# Side-chain changes in a minibinder against ribonuclease H

Target, bacterial ribonuclease H: MIKIYTDGSCLNNPGNGGWAAIIIKNDEITEISGNEKNTTNNRMELLAPISALNKIKDELDIEIYTDSKYVKQGITEWINNWKTNDWKTSKKEDVKNKDLWTQLDILNNSLNIQWKWVKAHAGDEFNEKVDLLAKKAAEKLD

Starting binder: QRYPGSYLTKAEIAELRRLAVEGQRDGRVRRRAVRRIKALLENPKLTNDDLAFLYQRLDDLGYFDKQ

Here is the predicted structure of the unmutated complex.
């Protein structure tokens, strides 16, 4: 069992963004983070799990925690309709962040992942730690 | 008048797009738009595409500041 906590942050939205993940495998904890200029919070919330999952070499079961309902509902509920509708919404617009959604979808289908939502700032130790890491990553851009 | 697969009317969608743009420049409009969108998110009749649309408008408004 691998547990992954993810978070994205954007200091100005749009603007300087950061992402982070905490990967827990048995007793080993790995922290990763990155940043990007001229981005949005939703993009960083997507990039965090993508980056974390790209580091997974094992075929273990994975639990991913996110405080983003956008990410959680998108990957578990919305994405099948988007794929069926050639990545157009019912409102005949292009799906935002398709580039990241397609990357996440490939990873999600290649691994055994259970997506879990956590309420931000509600006392979950790893969610609060990963939130700080993402914010610090964004702040390093300058 | 609705898009297929949407519970929000075309008029509501157009207004919410406009408020999201205005709210980037005006804090009173931003707060009003955020309140309205949060109230809409409680409506169980909204479709998945309506929900994705509303979460995108919240992102446009800078709502996902971590508390």
């Amino acid at each position: 069992m691998i547990k992954i906590y993810t978070d994205g942050s954007c200091l100005n939205n749009p603007g300087n963004g950061g992402w982070a993940a905490i990967i827990i495998k048995n007793d080993e904890i790995t922290e990763i983070s990155g940043n990007e200029k001229n981005t949005t919070n939703n993009r960083m919330e997507l990039l965090a799990p993508i980056s974390a999952l790209n580091k997974i070499k094992d075929e273990l079961d994975i639990e991913i925690y996110t405080d983003s309902k956008y990410v959680k509902q998108g990957i578990t509920e919305w994405i099948n309709n988007w794929k069926t509708n050639d990545w157009k919404t019912s409102k005949k617009e292009d799906v935002k962040n398709k580039d990241l959604w397609t990357q996440l979808d490939i990873l999600n289908n290649s691994l055994n992942i259970q997506w879990k939502w956590v309420k931000a700032h509600a006392g979950d130790e790893f969610n609060e730690k990963v939130d700080l890491l993402a914010k610090k990553a964004a702040e390093k851009l300058d | 008048q609705r898009y297929p697969g949407s519970y929000l009317t075309k008029a509501e969608i157009a207004e919410l797009r406009r408020l999201a743009v205005e709210g980037q420049r005006d804090g009173r409009v931003r707060r009003r738009a955020v309140r309205r969108i949060k109230a809409l998110l409680e409506n169980p009749k909204l479709t998945n595409d309506d929900l994705a649309f509303l979460y995108q408008r919240l992102d446009d408004l800078g709502y996902f500041d971590k508390q």

Every structure here is a computed model, and every binding outcome is a prediction rather than a measurement.

## Round 1: isoleucine 13 to glutamate

Is changing isoleucine 13 to glutamate predicted to strengthen or weaken binding? It is predicted to weaken it, so the starting design remains the current lead.

Ile13, in the binder's first helix, rests against target Lys91. Glutamate adds a salt bridge to that lysine but sits near the target's negative Glu93, and binder Asp50 and Phe53 lose their contacts with Lys91. The repulsion and these losses may outweigh the new bridge.

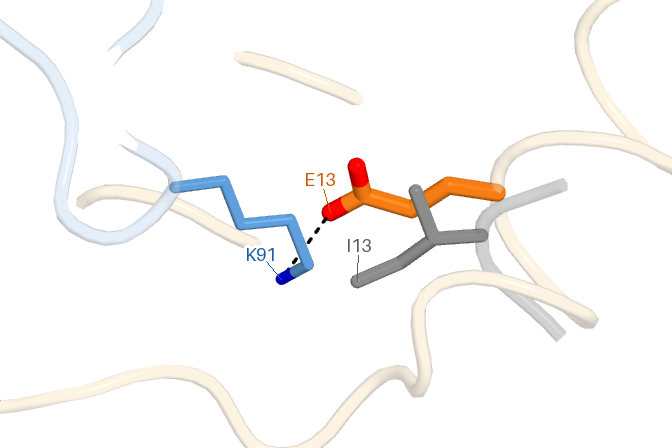
Isoleucine 13 (gray) to glutamate (orange), with target Lys91 (blue). Throughout, dashed lines are the polar contacts of just the one model drawn; some don't hold up in repeat predictions, and the text doesn't count them.

## Round 2: leucine 51 to lysine

If leucine 51 becomes lysine, does the binder lose grip? No, its predicted grip tightens, and this variant becomes the current lead.

Both side chains lie against target Trp78 from the binder's third helix. Lysine's long carbon chain can preserve such packing while offering water a charged tip. Elsewhere, binder Asp65 gains a hydrogen bond to the backbone of target Asn13, so the benefit may be partly indirect.

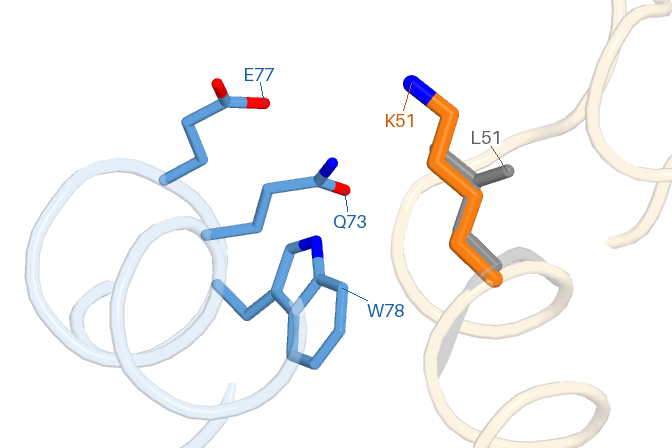
Leucine 51 to lysine, with target Gln73, Glu77 and Trp78.

## Round 3: arginine 17 to phenylalanine

Does changing arginine 17 to phenylalanine reduce the binder's hold? Yes, the predicted hold drops sharply, and the change is discarded.

Arg17, in the first helix, forms a salt bridge with target Glu93. With phenylalanine, the binder cannot be placed reliably, so its new contacts are unknown. A hydrophobic ring probably suits this charged patch poorly.

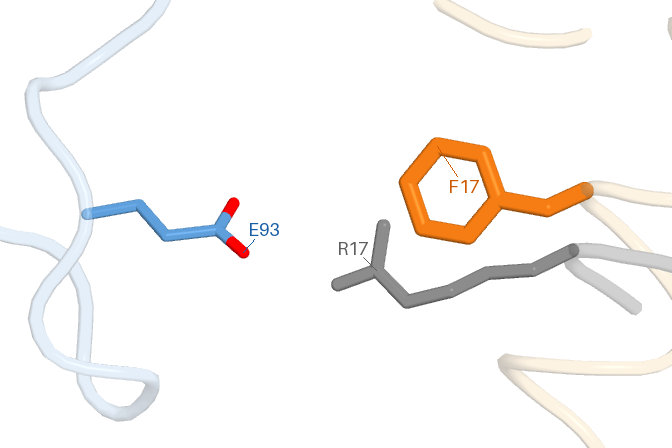
Arginine 17 to phenylalanine, with target Glu93.

## Round 4: tyrosine 55 to glutamine

In the model, does changing tyrosine 55 to glutamine tighten or loosen the complex? It loosens it greatly, so tyrosine stays.

Tyr55, in the third helix, nestles against target Lys69, Tyr70 and Trp78. The glutamine variant yields no dependable arrangement of the complex. A smaller, polar side chain likely cannot replace a broad ring against this largely aromatic surface.

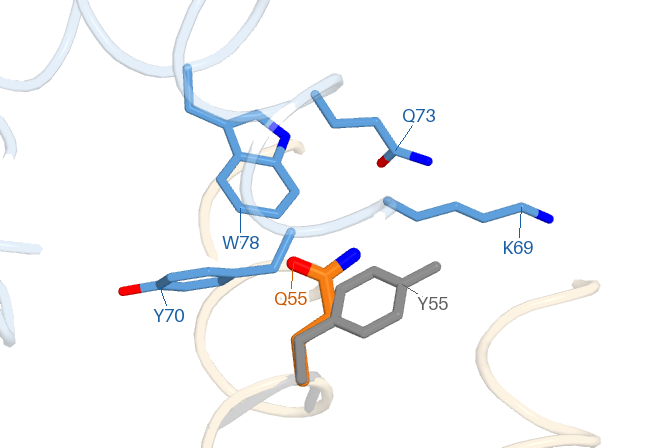
Tyrosine 55 to glutamine, overlaid on the earlier design's pose, with target Lys69, Tyr70, Gln73 and Trp78.

## Round 5: arginine 17 to glutamate

Would changing arginine 17 to glutamate improve on the current lead? Yes, predicted binding improves, and the change is carried forward.

Reversing the charge switches the salt bridge from target Glu93 to target Lys91. Binder Tyr3 and Pro4 gain contacts with target Ser90, while binder Ile13 and Asp49 lose some packing. Pairing with the lysine may seat the binder better against this target loop.

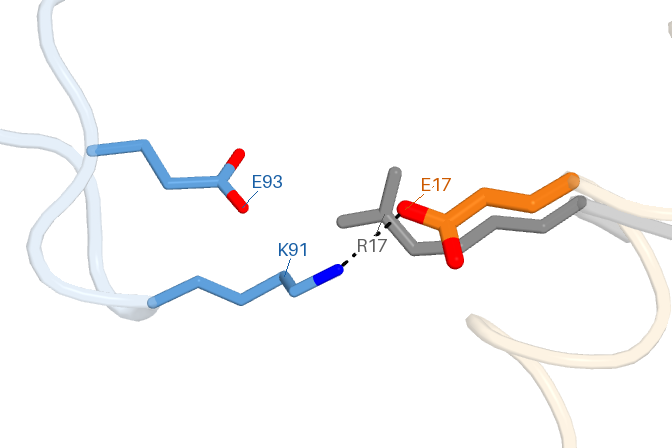
Arginine 17 to glutamate, with target Lys91 and Glu93.

## Round 6: aspartate 49 to alanine

Is changing aspartate 49 to alanine expected to strengthen or weaken binding? It is expected to weaken it, and the current lead stands.

Asp49, in the third helix, hydrogen-bonds to the side chain and backbone of target Ser90. Alanine touches that serine but bonds only backbone to backbone, and the binder sits differently. Losing the polar side chain may remove a positioning anchor.

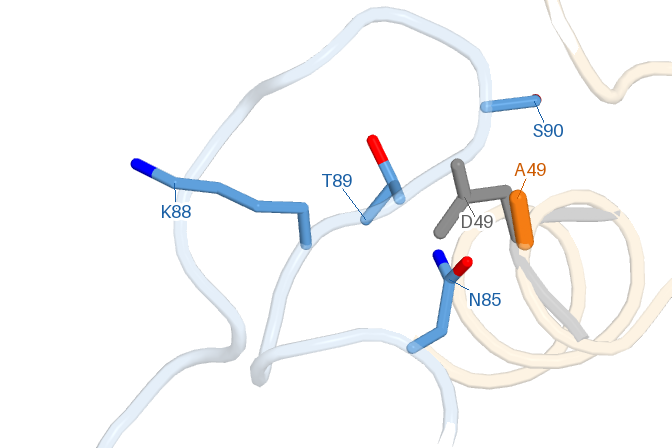
Aspartate 49 to alanine, with the old binder overlaid on the new pose, beside target Asn85, Lys88, Thr89 and Ser90.

## Round 7: asparagine 48 to methionine

If asparagine 48 becomes methionine, does the binder lose grip? Yes, its modelled grip loosens, so asparagine is kept.

From the third helix, Asn48 touches target Trp78 and hydrogen-bonds to the backbone of target Glu77. Methionine lies against both but lacks the amide that makes the bond. The added packing apparently fails to compensate.

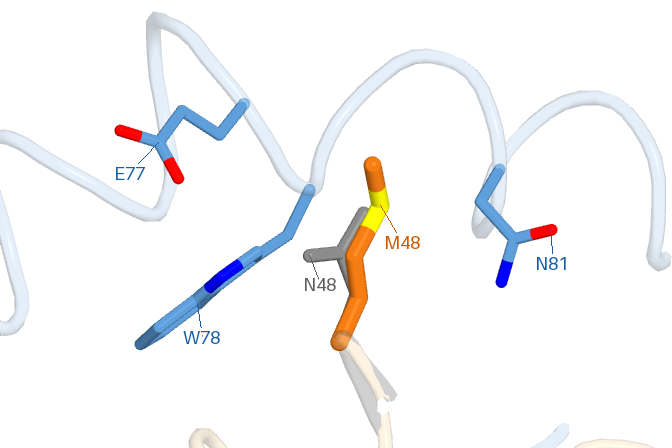
Asparagine 48 to methionine, with target Glu77, Trp78 and Asn81.

## Round 8: phenylalanine 64 to threonine

Does changing phenylalanine 64 to threonine reduce the binder's hold? No, the predicted hold becomes firmer, and threonine joins the current lead.

Phe64, in the binder's tail, leans on target Asn41, which threonine only grazes. Nearby, binder Lys66 gains a salt bridge with target Glu45 and contact with target Ala120. Removing the bulky ring may let the tail settle more favorably.

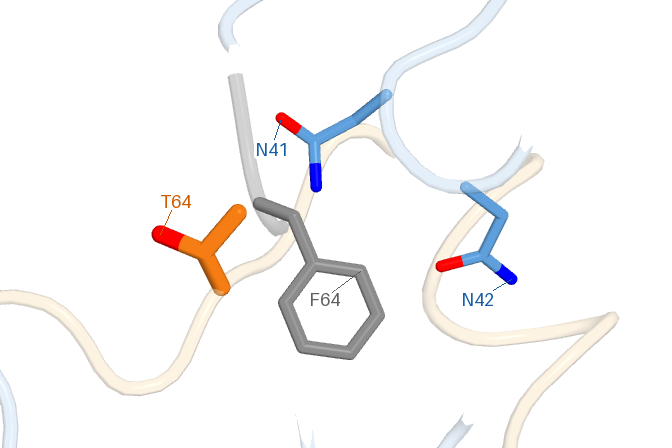
Phenylalanine 64 to threonine, with target Asn41 and Asn42.

## Round 9: glutamine 56 to aspartate

Does changing glutamine 56 to aspartate tighten or loosen the computed complex? It tightens it, and the change is kept.

Both residues meet target Lys96 from the third helix. A negative charge plausibly suits that lysine, although Asp56 forms no salt bridge. Binder Ser6 and Asp49 gain hydrogen bonds to target Ser90 and Asn81, respectively, which may help offset binder Arg57 now lying near the similarly charged Lys96.

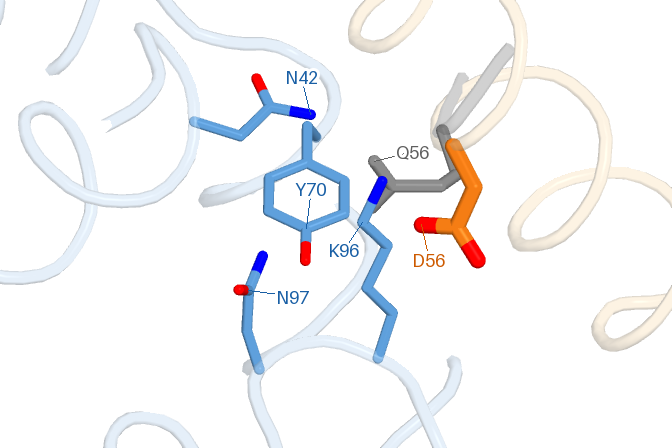
Glutamine 56 to aspartate, with target Asn42, Tyr70, Lys96 and Asn97.

## Round 10: glutamine 24 to arginine

Would changing glutamine 24 to arginine improve on the current lead? No, it is predicted to be a sideways move, and glutamine stays.

Neither side chain at this first-helix position makes lasting contact with the target, which probably explains the indifference.

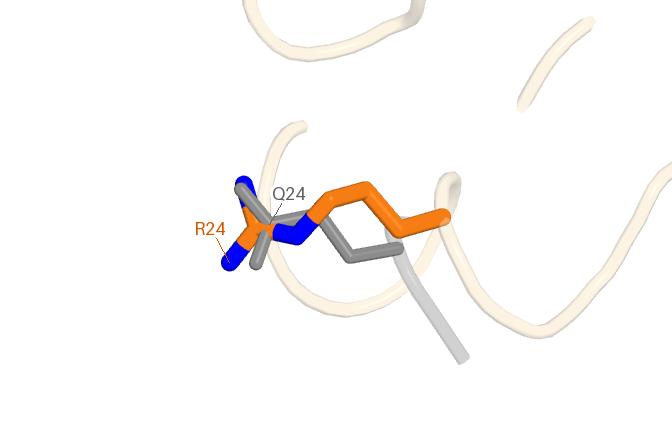
Glutamine 24 to arginine, with no target residue close enough to show.

## Round 11: lysine 51 to arginine

Is changing lysine 51 to arginine predicted to strengthen or weaken binding? Neither; predicted binding stays about the same, and lysine remains.

Arginine rests on target Trp78 as lysine does. Both offer a long chain with a positive tip, and they appear interchangeable here.

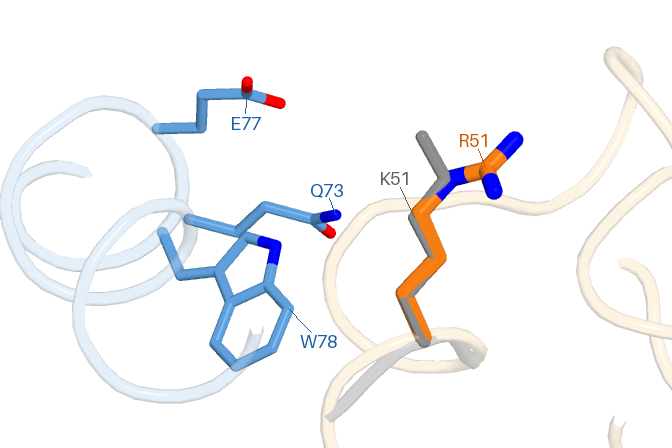
Lysine 51 to arginine, with target Gln73, Glu77 and Trp78.

## Round 12: aspartate 49 to glutamine

If aspartate 49 becomes glutamine, does the binder lose grip? No, its expected grip is much the same, and the current lead keeps aspartate.

Glutamine gives up the hydrogen bond to target Asn81 but still bonds to target Ser90 and lies against it. Alongside the alanine result, this suggests that a side chain able to hydrogen-bond matters more than charge.

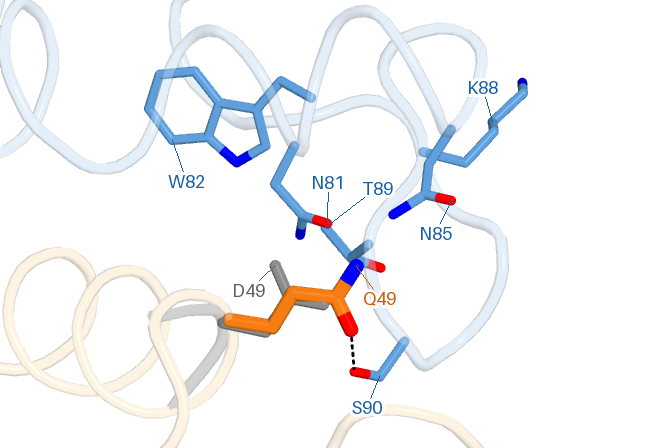
Aspartate 49 to glutamine, with nearby target residues including Asn81, Trp82 and Ser90.

## Round 13: aspartate 59 to asparagine

Does changing aspartate 59 to asparagine reduce the binder's hold? No, the predicted hold is essentially unaffected, and aspartate stays.

Asp59, in the third helix, hydrogen-bonds to target Asn13, Thr40 and the backbone of Asn42. Asparagine loses the side-chain bond to Asn13, and binder Asp60 loses its salt bridge with target Lys96. The similarly shaped amide preserves the rest of the network, which seems sufficient.

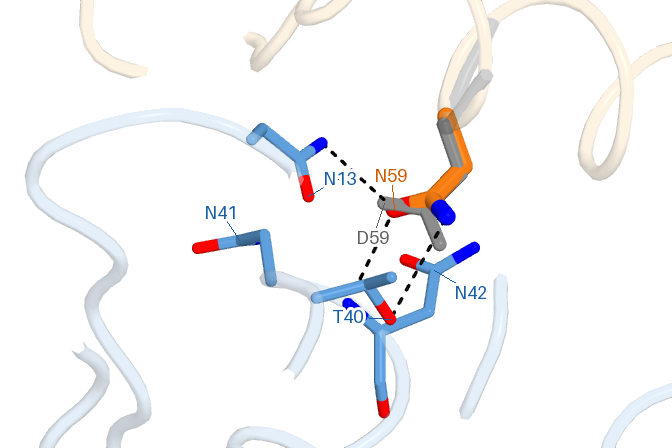
Aspartate 59 to asparagine, with target Asn13, Thr40, Asn41 and Asn42.

## Round 14: threonine 64 to asparagine

In the model, does changing threonine 64 to asparagine tighten or loosen the complex? Neither, so threonine is retained.

In the current lead, Thr64 rests against target Asn41, whereas asparagine only brushes it. Close packing here seems dispensable, and either small polar residue serves.

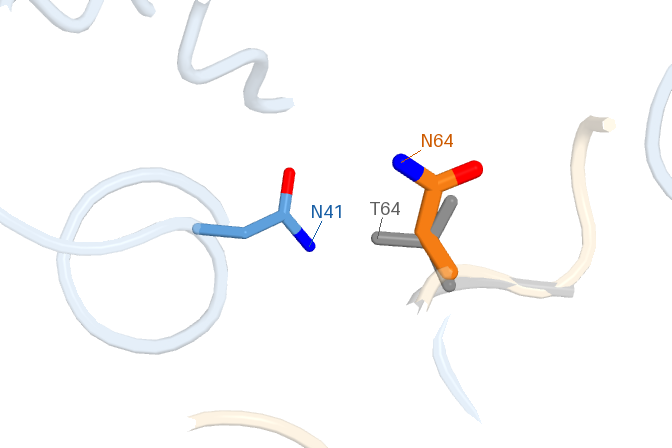
Threonine 64 to asparagine, with target Asn41.

## Round 15: tyrosine 55 to phenylalanine

Would changing tyrosine 55 to phenylalanine improve on the current lead? No, predicted binding is about level, and tyrosine stays.

Phenylalanine keeps the contacts with target Lys69, Tyr70 and Trp78. Since it lacks only the hydroxyl group, the ring appears to do the work.

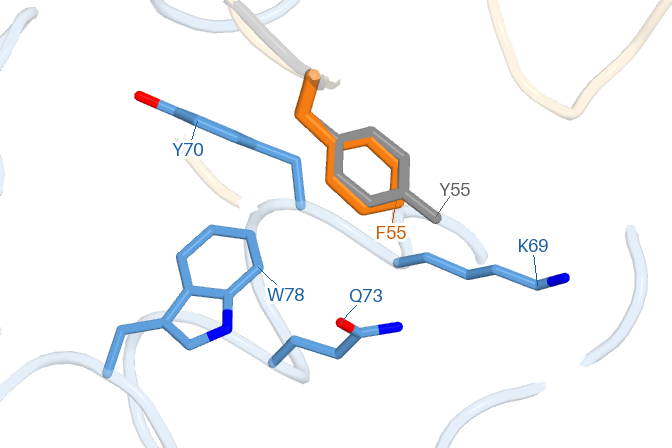
Tyrosine 55 to phenylalanine, with target Lys69, Tyr70, Gln73 and Trp78.

## Round 16: tyrosine 55 to lysine

Is changing tyrosine 55 to lysine predicted to strengthen or weaken binding? It is predicted to weaken it, and the change is dropped.

Lysine still reaches target Trp78 but loses target Lys69 and Tyr70. Farther away, binder Lys66 loses its salt bridge with target Asp131. A slender, flexible chain seems to replace only part of the ring's surface.

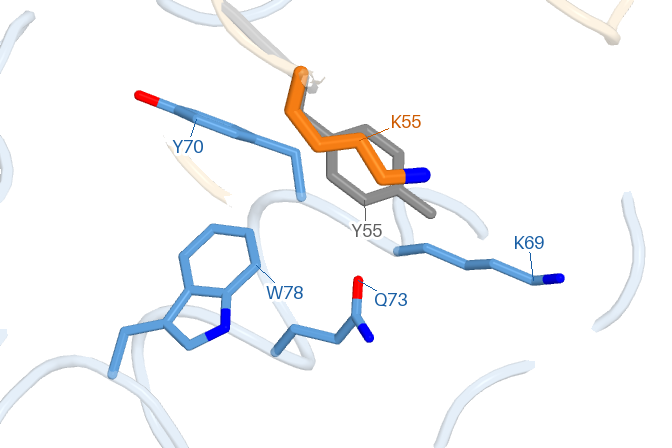
Tyrosine 55 to lysine, with target Lys69, Tyr70, Gln73 and Trp78.

## Round 17: glycine 5 to asparagine

If glycine 5 becomes asparagine, does the binder lose grip? No, its computed grip stays about the same, and glycine remains.

Gly5, in the binder's opening loop, skims target Ser90, while asparagine finds no stable partner. Binder Ser6 and Asp49 lose hydrogen bonds to target Ser90 and Asn81, but binder Glu17 is no longer close to the negative target Glu93. These effects may cancel.

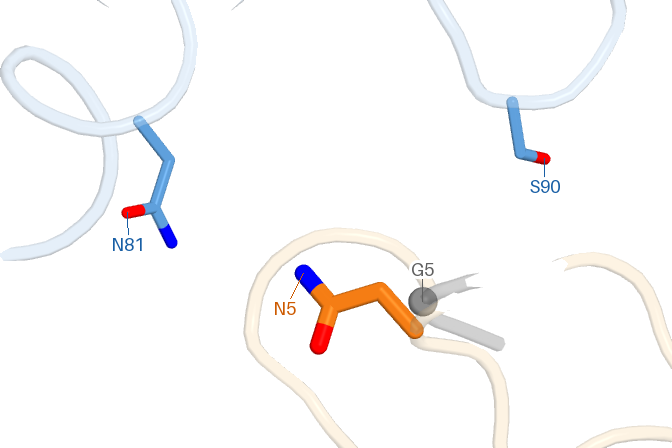
Glycine 5 to asparagine, with target Asn81 and Ser90.

## The final design and what the target favors

The best design is the lead from round 9, combining leucine 51 to lysine, arginine 17 to glutamate, phenylalanine 64 to threonine and glutamine 56 to aspartate. It is predicted to bind far better than the start, and its interface is modelled with confidence.

Final binder: QRYPGSYLTKAEIAELERLAVEGQRDGRVRRRAVRRIKALLENPKLTNDDKAFLYDRLDDLGYTDKQ

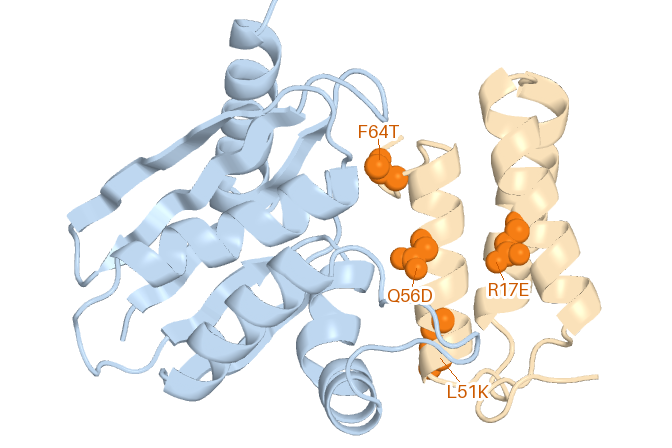
The final complex, with the target pale blue, the binder pale orange and side chains that differ from the start as orange spheres.

The predictions favor an interface carried by the binder's third helix, with an aromatic ring at position 55 against target Lys69, Tyr70 and Trp78. Around it, they favor hydrogen-bonding side chains at 48, 49 and 59, a long positive residue at 51 against target Trp78, and aspartate at 56 beside target Lys96. Beyond that helix, they favor glutamate at 17 to pair with target Lys91, and a small polar residue at 64, with binder Lys66 reaching the target's acidic Asp7, Glu45, Asp67 and Asp131.

The predictions argue against removing the ring at binder position 55, putting phenylalanine at 17 or glutamate at 13, and trading the polar side chains at 48 or 49 for nonpolar ones.